# Antibody Fv variants against a bacterial DUF4926 domain-containing protein

Target sequence: MKTLDVVALVKDCPEEGLRRGQVGTVVDAPSPGVYLVEFADIGGEPYAFLMAPETDLLVLHHRPALKVA

Starting Fv, numbered sequentially along each chain: VH: EVQLVESGGGLVQPGGSLRLSCAASGFTFHYQMMNWVRQAPGKGLEWVGEIKVKVEGGTTHYAESVKGRFTISRDDSKNSLYLQMNSLKTEDTAVYYCARTKYILSSRYRYYRILDPWGQGTTVTVSS VL: DIVMTQTPLSLSVTPGQPASISCKSSQSLLDKKGRTGLNWVLQKPGQSPQRLIYEVSNRDSGVPDRFSGSGSGTDFTLKISRVEAEDVGVYYCMQSLEGFTFGQGTKLEIK

Structure prediction before any mutation:
Amino acid sequence: MKTLDVVALVKDCPEEGLRRGQVGTVVDAPSPGVYLVEFADIGGEPYAFLMAPETDLLVLHHRPALKVA
Amino acid sequence: EVQLVESGGGLVQPGGSLRLSCAASGFTFHYQMMNWVRQAPGKGLEWVGEIKVKVEGGTTHYAESVKGRFTISRDDSKNSLYLQMNSLKTEDTAVYYCARTKYILSSRYRYYRILDPWGQGTTVTVSS
Amino acid sequence: DIVMTQTPLSLSVTPGQPASISCKSSQSLLDKKGRTGLNWVLQKPGQSPQRLIYEVSNRDSGVPDRFSGSGSGTDFTLKISRVEAEDVGVYYCMQSLEGFTFGQGTKLEIK
Repeated sequence: MKTLDVVALVKDCPEEGLRRGQVGTVVDAPSPGVYLVEFADIGGEPYAFLMAPETDLLVLHHRPALKVA
Repeated sequence: EVQLVESGGGLVQPGGSLRLSCAASGFTFHYQMMNWVRQAPGKGLEWVGEIKVKVEGGTTHYAESVKGRFTISRDDSKNSLYLQMNSLKTEDTAVYYCARTKYILSSRYRYYRILDPWGQGTTVTVSS
Repeated sequence: DIVMTQTPLSLSVTPGQPASISCKSSQSLLDKKGRTGLNWVLQKPGQSPQRLIYEVSNRDSGVPDRFSGSGSGTDFTLKISRVEAEDVGVYYCMQSLEGFTFGQGTKLEIK
């Protein structure tokens, strides 16, 4: 798991207002096994920012989209 | 509501020991680095130390003034932070605050860290 | 350890007048990612410390725009353009590059 990976929560975080399956982007890793994750809406507006252990995150894989200029 | 509440303060003689507690609520405690900060009467704020999250090994760092005498620990199942103070000196007299390390997102992919929230504090008096 | 030095340690200001507080660090607070770990907190009389400014110049939510921060590297300044009675308290600069450490504090009083 590395910076800019797209990840999903594998557990509910009700105190943070987040649910299992919510998707975010890894911003940084302040130490091994711990990640800072930004949750943003479709418009790019962040609505949550969470430090979470790697064990509570699932890296999502997707195909590259072709850019059509 | 995010909240930190300290307890366990009191009067103790020099050379004695005391254990402070900090109860946390309103956030995912086991994800957060935690700190103790103290303030002697009429003096400024002094950072006492920090404890990292358990997945990072739960390592601690201390100000030089307390190294070897104070121990920070946490119990994530109880949402609690502790400060064990041994070999207390009169200069350890202070209000003791717990505080969370908070990461602030300032723009997309840029962040900073600060202490927030702070508890209301618990008073430790070391005197004969 | 990073030492934070504030000047002055005390200010007495007539309401409506400006105030300026200097903070110097023993080493640069700029990290490798271009972030500067310098913050300001305010402790009002009888209260726990509260957030004021983070990363040199960013005001926290609810902080009036009469508060401004500036500086870089090792030299930083907090300015209050027009001091009000509610601004009394002790102002601390705080570094967040390596752990946290505080300046000595600057007590702001109203004449």

All structures and binding changes described here were predicted by computation, not observed in an experiment.

## 1. VH F27Y

With F27Y in CDR-H1, predicted binding was essentially unchanged. VH Phe27 had grazed target Glu15 and Glu16. Tyrosine made a backbone hydrogen bond to Glu15, while VH Arg108 lost its salt bridge to target Glu38, perhaps offsetting that gain. The starting Fv remained the parent sequence.

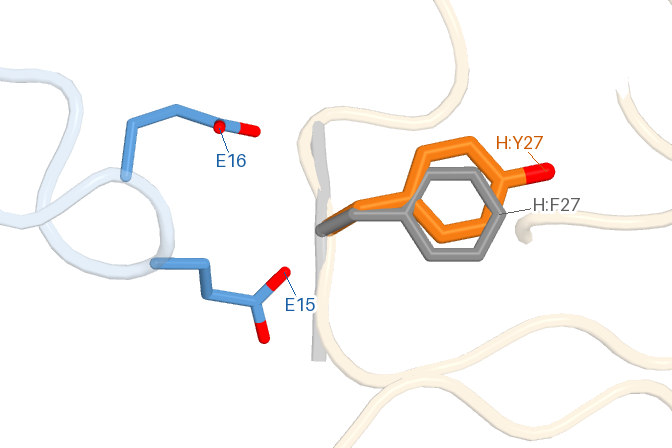
VH F27Y beside target Glu15 and Glu16, with the old side chain gray, the new one orange and target residues blue. Each close-up shows one of several predicted models, with close polar atoms joined by dashes; the description keeps to bonds found in a majority of the models.

## 2. VH H30D

The CDR-H1 edit H30D ranked better and entered the parent sequence. Histidine had lightly touched target Asp56, whereas aspartate brushed target Lys11, against which VH Tyr31 now also packed. A negative charge near that lysine plausibly helped, although no salt bridge appeared in this variant.

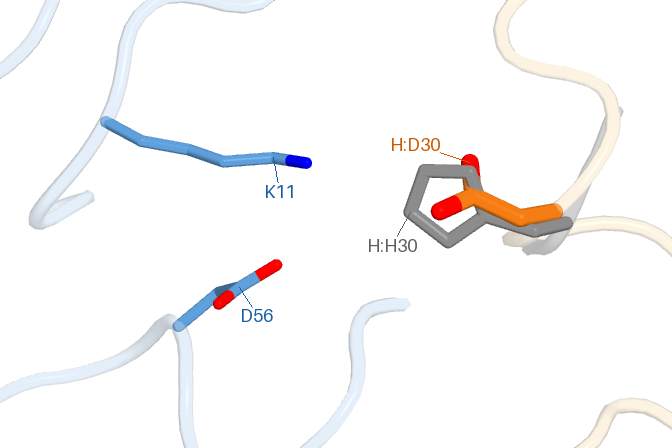
VH H30D with target Lys11 and Asp56.

## 3. VH Y103V

Y103V in CDR-H3 greatly reduced predicted binding and was dropped. VH Tyr103 had rested on target Leu36, Phe49 and Met51, and the variant could not be placed reliably. Valine, though hydrophobic, was probably too short to cover this nonpolar patch.

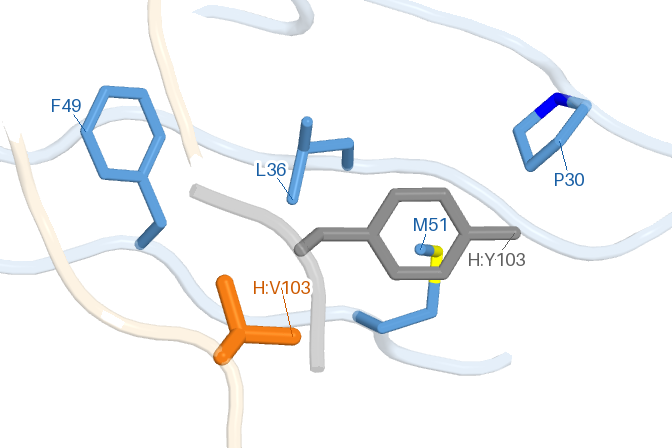
VH Y103V with target Pro30, Leu36, Phe49 and Met51.

## 4. VH M33Y

M33Y in CDR-H1 was predicted to stabilize the complex and was carried forward. VH Met33 had scarcely reached target Met51, but tyrosine packed against it. Aromatic rings pair well with methionine's polarizable sulfur, which may explain the gain.

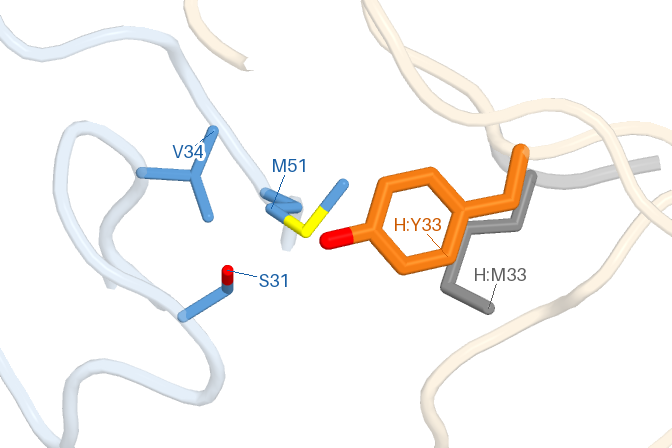
VH M33Y with target Ser31, Val34 and Met51.

## 5. VH Q32H, VH K52H and VL F100Y

Together, Q32H in CDR-H1, K52H in CDR-H2 and F100Y in CDR-L3 improved predicted binding, and all three joined the parent sequence. VH Gln32 had lacked a stable contact, while histidine brushed target Glu16 and Leu50. VH His52 only skimmed target Ser31, as lysine had, and neither residue at VL position 100 engaged the target steadily. Elsewhere, VH Val55 gained packing against target Gly33. These small differences did not clearly explain the gain, and no single edit could be credited.

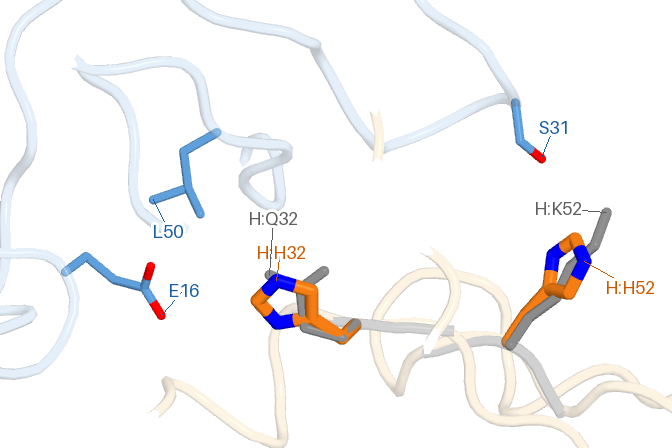
VH Q32H and K52H with target Glu16, Ser31 and Leu50.

## 6. VH Y31M, Y33L and R108K

The variant combining Y31M and Y33L in CDR-H1 with R108K in CDR-H3 ranked far worse and was discarded. In the parent sequence, VH Tyr31 nestled among target Lys11, Cys13, Leu50, Ala52, Pro53 and Asp56, hydrogen bonding to the last. VH Tyr33 lay against target Met51, and VH Arg108 only grazed target Glu38. No dependable structure emerged for the variant. Removing both aromatic rings was a likely but unproven cause.

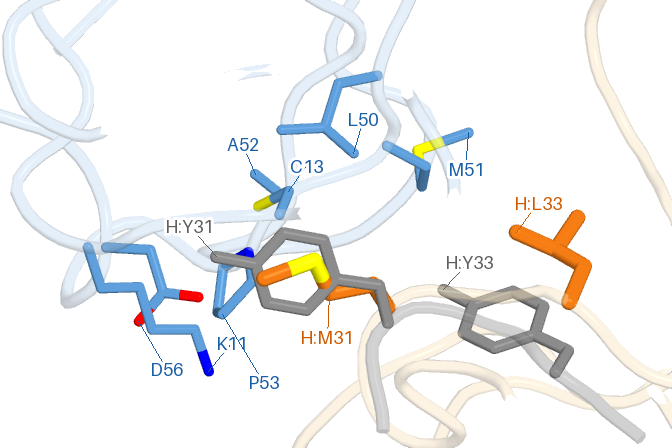
VH Y31M and Y33L with target Lys11, Cys13, Leu50 through Pro53, and Asp56.

## 7. VH H32K, E56Q and L105E

For H32K, E56Q and L105E, one in each VH CDR, the predicted effect was strongly negative, and the parent sequence stood. VH His32 had lightly touched target Glu16 and Leu50, VH Glu56 had engaged target Ser31 and Val34, and VH Leu105 had leaned on target Glu38 and Phe49. The variant's binding geometry was too uncertain to read. Glutamate at position 105 might have repelled Glu38, but the edits' effects could not be separated here.

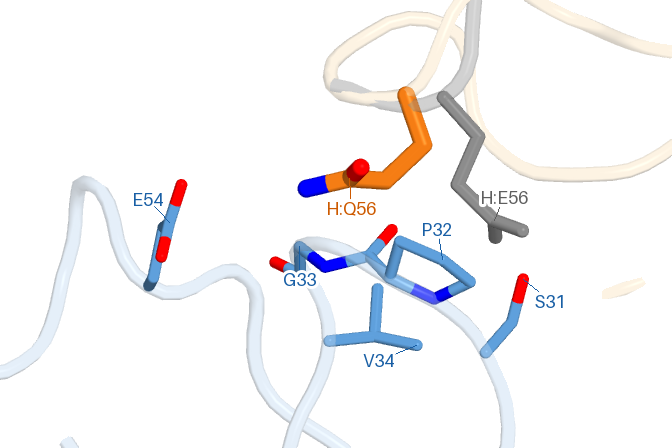
VH E56Q, with the variant laid onto the parent's pose, near target Ser31, Pro32, Gly33, Val34 and Glu54.

## 8. VH T28M, E56S and Y109V

With T28M in CDR-H1, E56S in CDR-H2 and Y109V in CDR-H3, the Fv was predicted to bind much more weakly. VH Met28 kept the backbone hydrogen bond to target Glu16 and reached Cys13, but lacked threonine's side-chain bond to Glu16. VH Ser56 bonded to target Ser31 and the Pro32 backbone while giving up Val34. VH Val109 lost tyrosine's contact with target Leu4.

Elsewhere, VH Tyr33 gained a hydrogen bond to target Ser31, but VH Val55 left target Gly33, and a salt bridge that VH Asp30 had by then formed with target Lys11 disappeared. The losses apparently outweighed the new bonds, and no edit was kept.

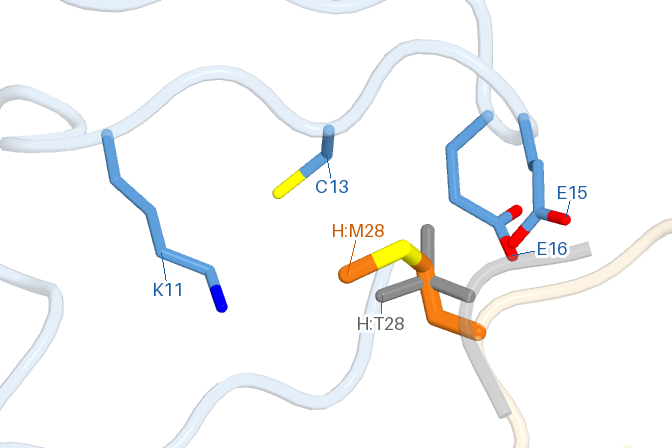
VH T28M with target Lys11, Cys13, Glu15 and Glu16.

## 9. VH Y33I

Y33I in CDR-H1 ranked worse, so tyrosine stayed. Both side chains packed against target Met51. Since methionine had also been less favorable here, the preference seemed to be for a broad aromatic face over hydrophobicity alone.

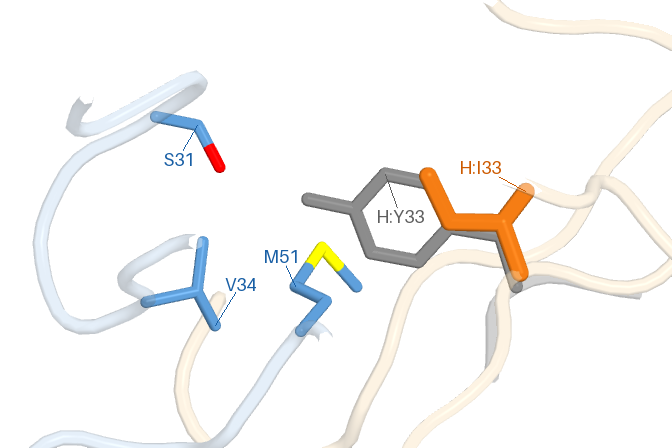
VH Y33I with target Ser31, Val34 and Met51.

## 10. VH G26I, Y103W and L105I

G26I in CDR-H1, with Y103W and L105I in CDR-H3, was predicted to destabilize the complex severely, and the variant was set aside. The light contact at VH position 26 moved from target Glu15 to Pro14. VH Trp103 retained target Met51 but lost Pro30 and Leu36, while VH Ile105 kept target Phe49 and exchanged Glu38 for Leu36.

The Fv also shifted, separating VH Thr28 from target Glu16 and bringing VH Asp30 near the like charge of target Asp56. Altered side-chain shapes may have forced this move, though no edit was isolated.

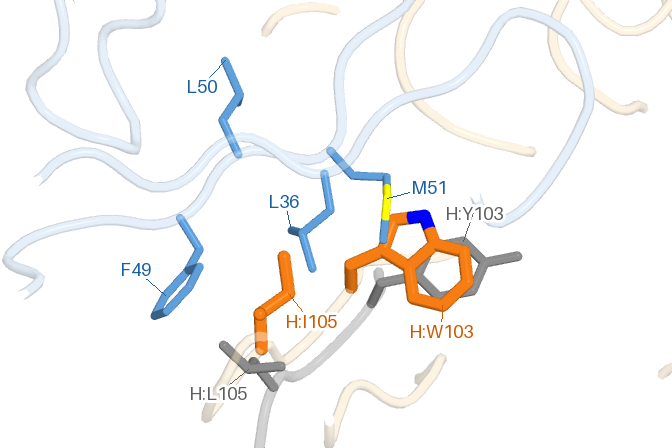
VH L105I and Y103W, with the old binder laid onto the new pose, near target Leu36, Phe49, Leu50 and Met51.

## 11. VL K33L

K33L in CDR-L1 left predicted binding about the same and was not adopted. The salt bridge from VL Lys33 to target Asp28 gave way to a glancing contact. That ion pair may have contributed little, as often happens when water competes for the charges.

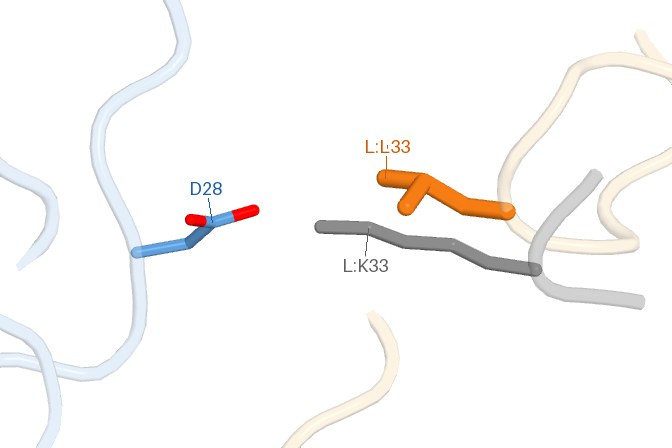
VL K33L with target Asp28.

## 12. VH E56Q

On its own, E56Q in CDR-H2 sharply reduced predicted binding, and glutamate was retained. Glutamine preserved the hydrogen bond to target Ser31 and the packing against Val34. VH Tyr33 gained a bond to target Ser31, while VH Thr28 lost its packing against target Glu16. These contacts did not explain so large a drop. The negative charge may have mattered, consistent with the serine in variant 8.

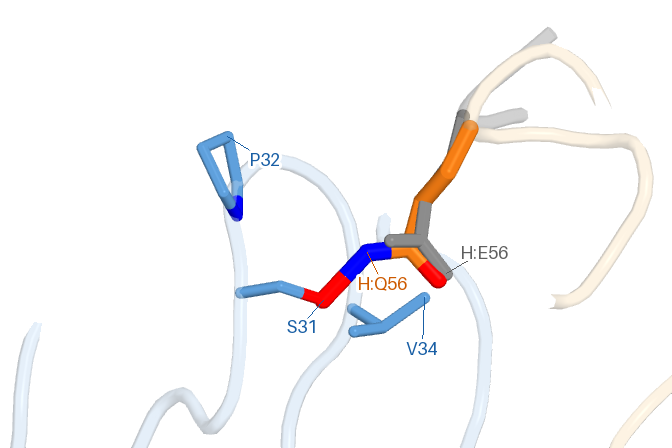
VH E56Q with target Ser31, Pro32 and Val34.

## 13. VH H32K

H32K alone, in CDR-H1, ranked far worse and was rejected. Lysine replaced histidine's faint contacts with a salt bridge to target Glu16, yet VH Thr28 stopped packing against that glutamate. Disturbing this contact, or stripping water from lysine, may have cost more than the bridge returned. Either this edit or E56Q could thus have sufficed for the drop in variant 7.

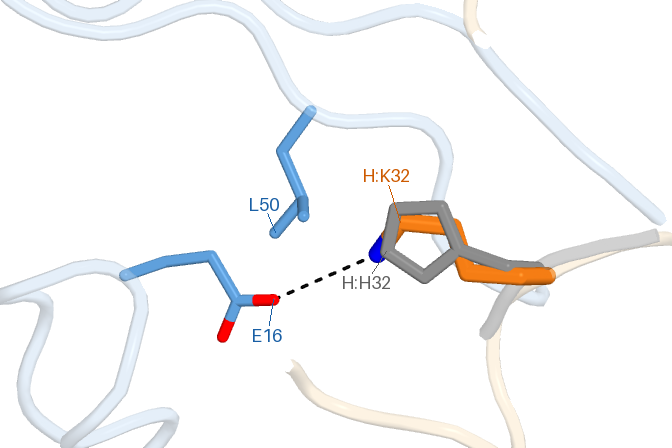
VH H32K with target Glu16 and Leu50.

## 14. VH G26N, T28K and Y31W

The CDR-H1 edits G26N, T28K and Y31W had a negative predicted effect and were not kept. VH Asn26 grazed target Glu15 as glycine had, and VH Trp31 reproduced tyrosine's contacts. VH Lys28 abandoned target Glu16 for Lys11, Asp12, Cys13 and Glu15. Despite some added packing elsewhere, losing Glu16 and bringing VH Asp30 close to target Asp56 may have tipped the balance.

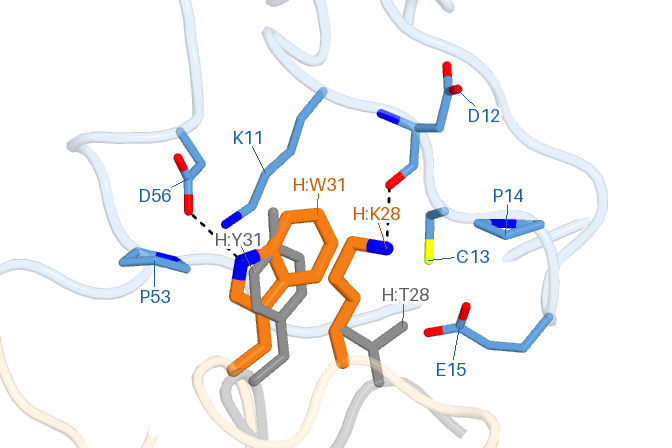
VH Y31W and T28K with target Lys11 through Glu15, Pro53 and Asp56.

## 15. VH Y109F

Y109F in CDR-H3 ranked level with the parent sequence, which was retained. Phenylalanine kept the contact with target Leu4 and added Val27, suggesting that the hydroxyl was dispensable.

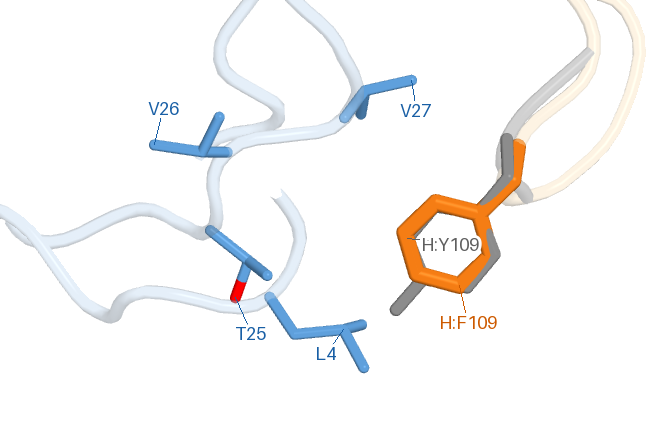
VH Y109F with target Leu4, Thr25, Val26 and Val27.

## What the predictions favored

Variant 5 was the best overall, ranking far better than the start, with a confidently predicted interface. It carried VH H30D, Q32H, M33Y and K52H, plus VL F100Y.

Final sequence: VH: EVQLVESGGGLVQPGGSLRLSCAASGFTFDYHYMNWVRQAPGKGLEWVGEIHVKVEGGTTHYAESVKGRFTISRDDSKNSLYLQMNSLKTEDTAVYYCARTKYILSSRYRYYRILDPWGQGTTVTVSS VL: DIVMTQTPLSLSVTPGQPASISCKSSQSLLDKKGRTGLNWVLQKPGQSPQRLIYEVSNRDSGVPDRFSGSGSGTDFTLKISRVEAEDVGVYYCMQSLEGYTFGQGTKLEIK

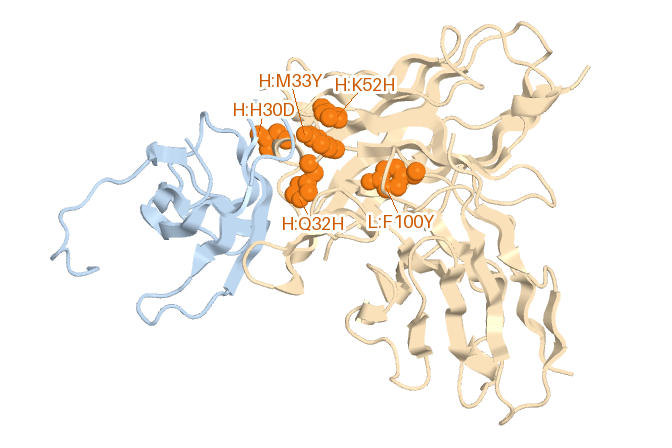
The final complex, with the target pale blue, the binder pale orange and side chains that differ from the start as orange spheres.

The predictions favored aromatic coverage of the target's nonpolar surface around Leu36, Phe49 and Met51. Single edits supported tyrosine at VH positions 33 and 103. VH Tyr31 and Leu105 also looked important but were changed only alongside other residues, while VH Val55 and Tyr111 made contacts that went untested.

Around this core, the favored polar residues were VH Asp30 near target Lys11, VH Glu56 at target Ser31, histidine over lysine at VH position 32, and probably VH Thr28 bonded to target Glu16. VL position 33 tolerated leucine, and VH position 109 tolerated phenylalanine.

The predictions argued against replacing the central rings with aliphatic side chains, neutralizing VH Glu56, or adding a salt bridge or hydrogen bond at the expense of existing packing.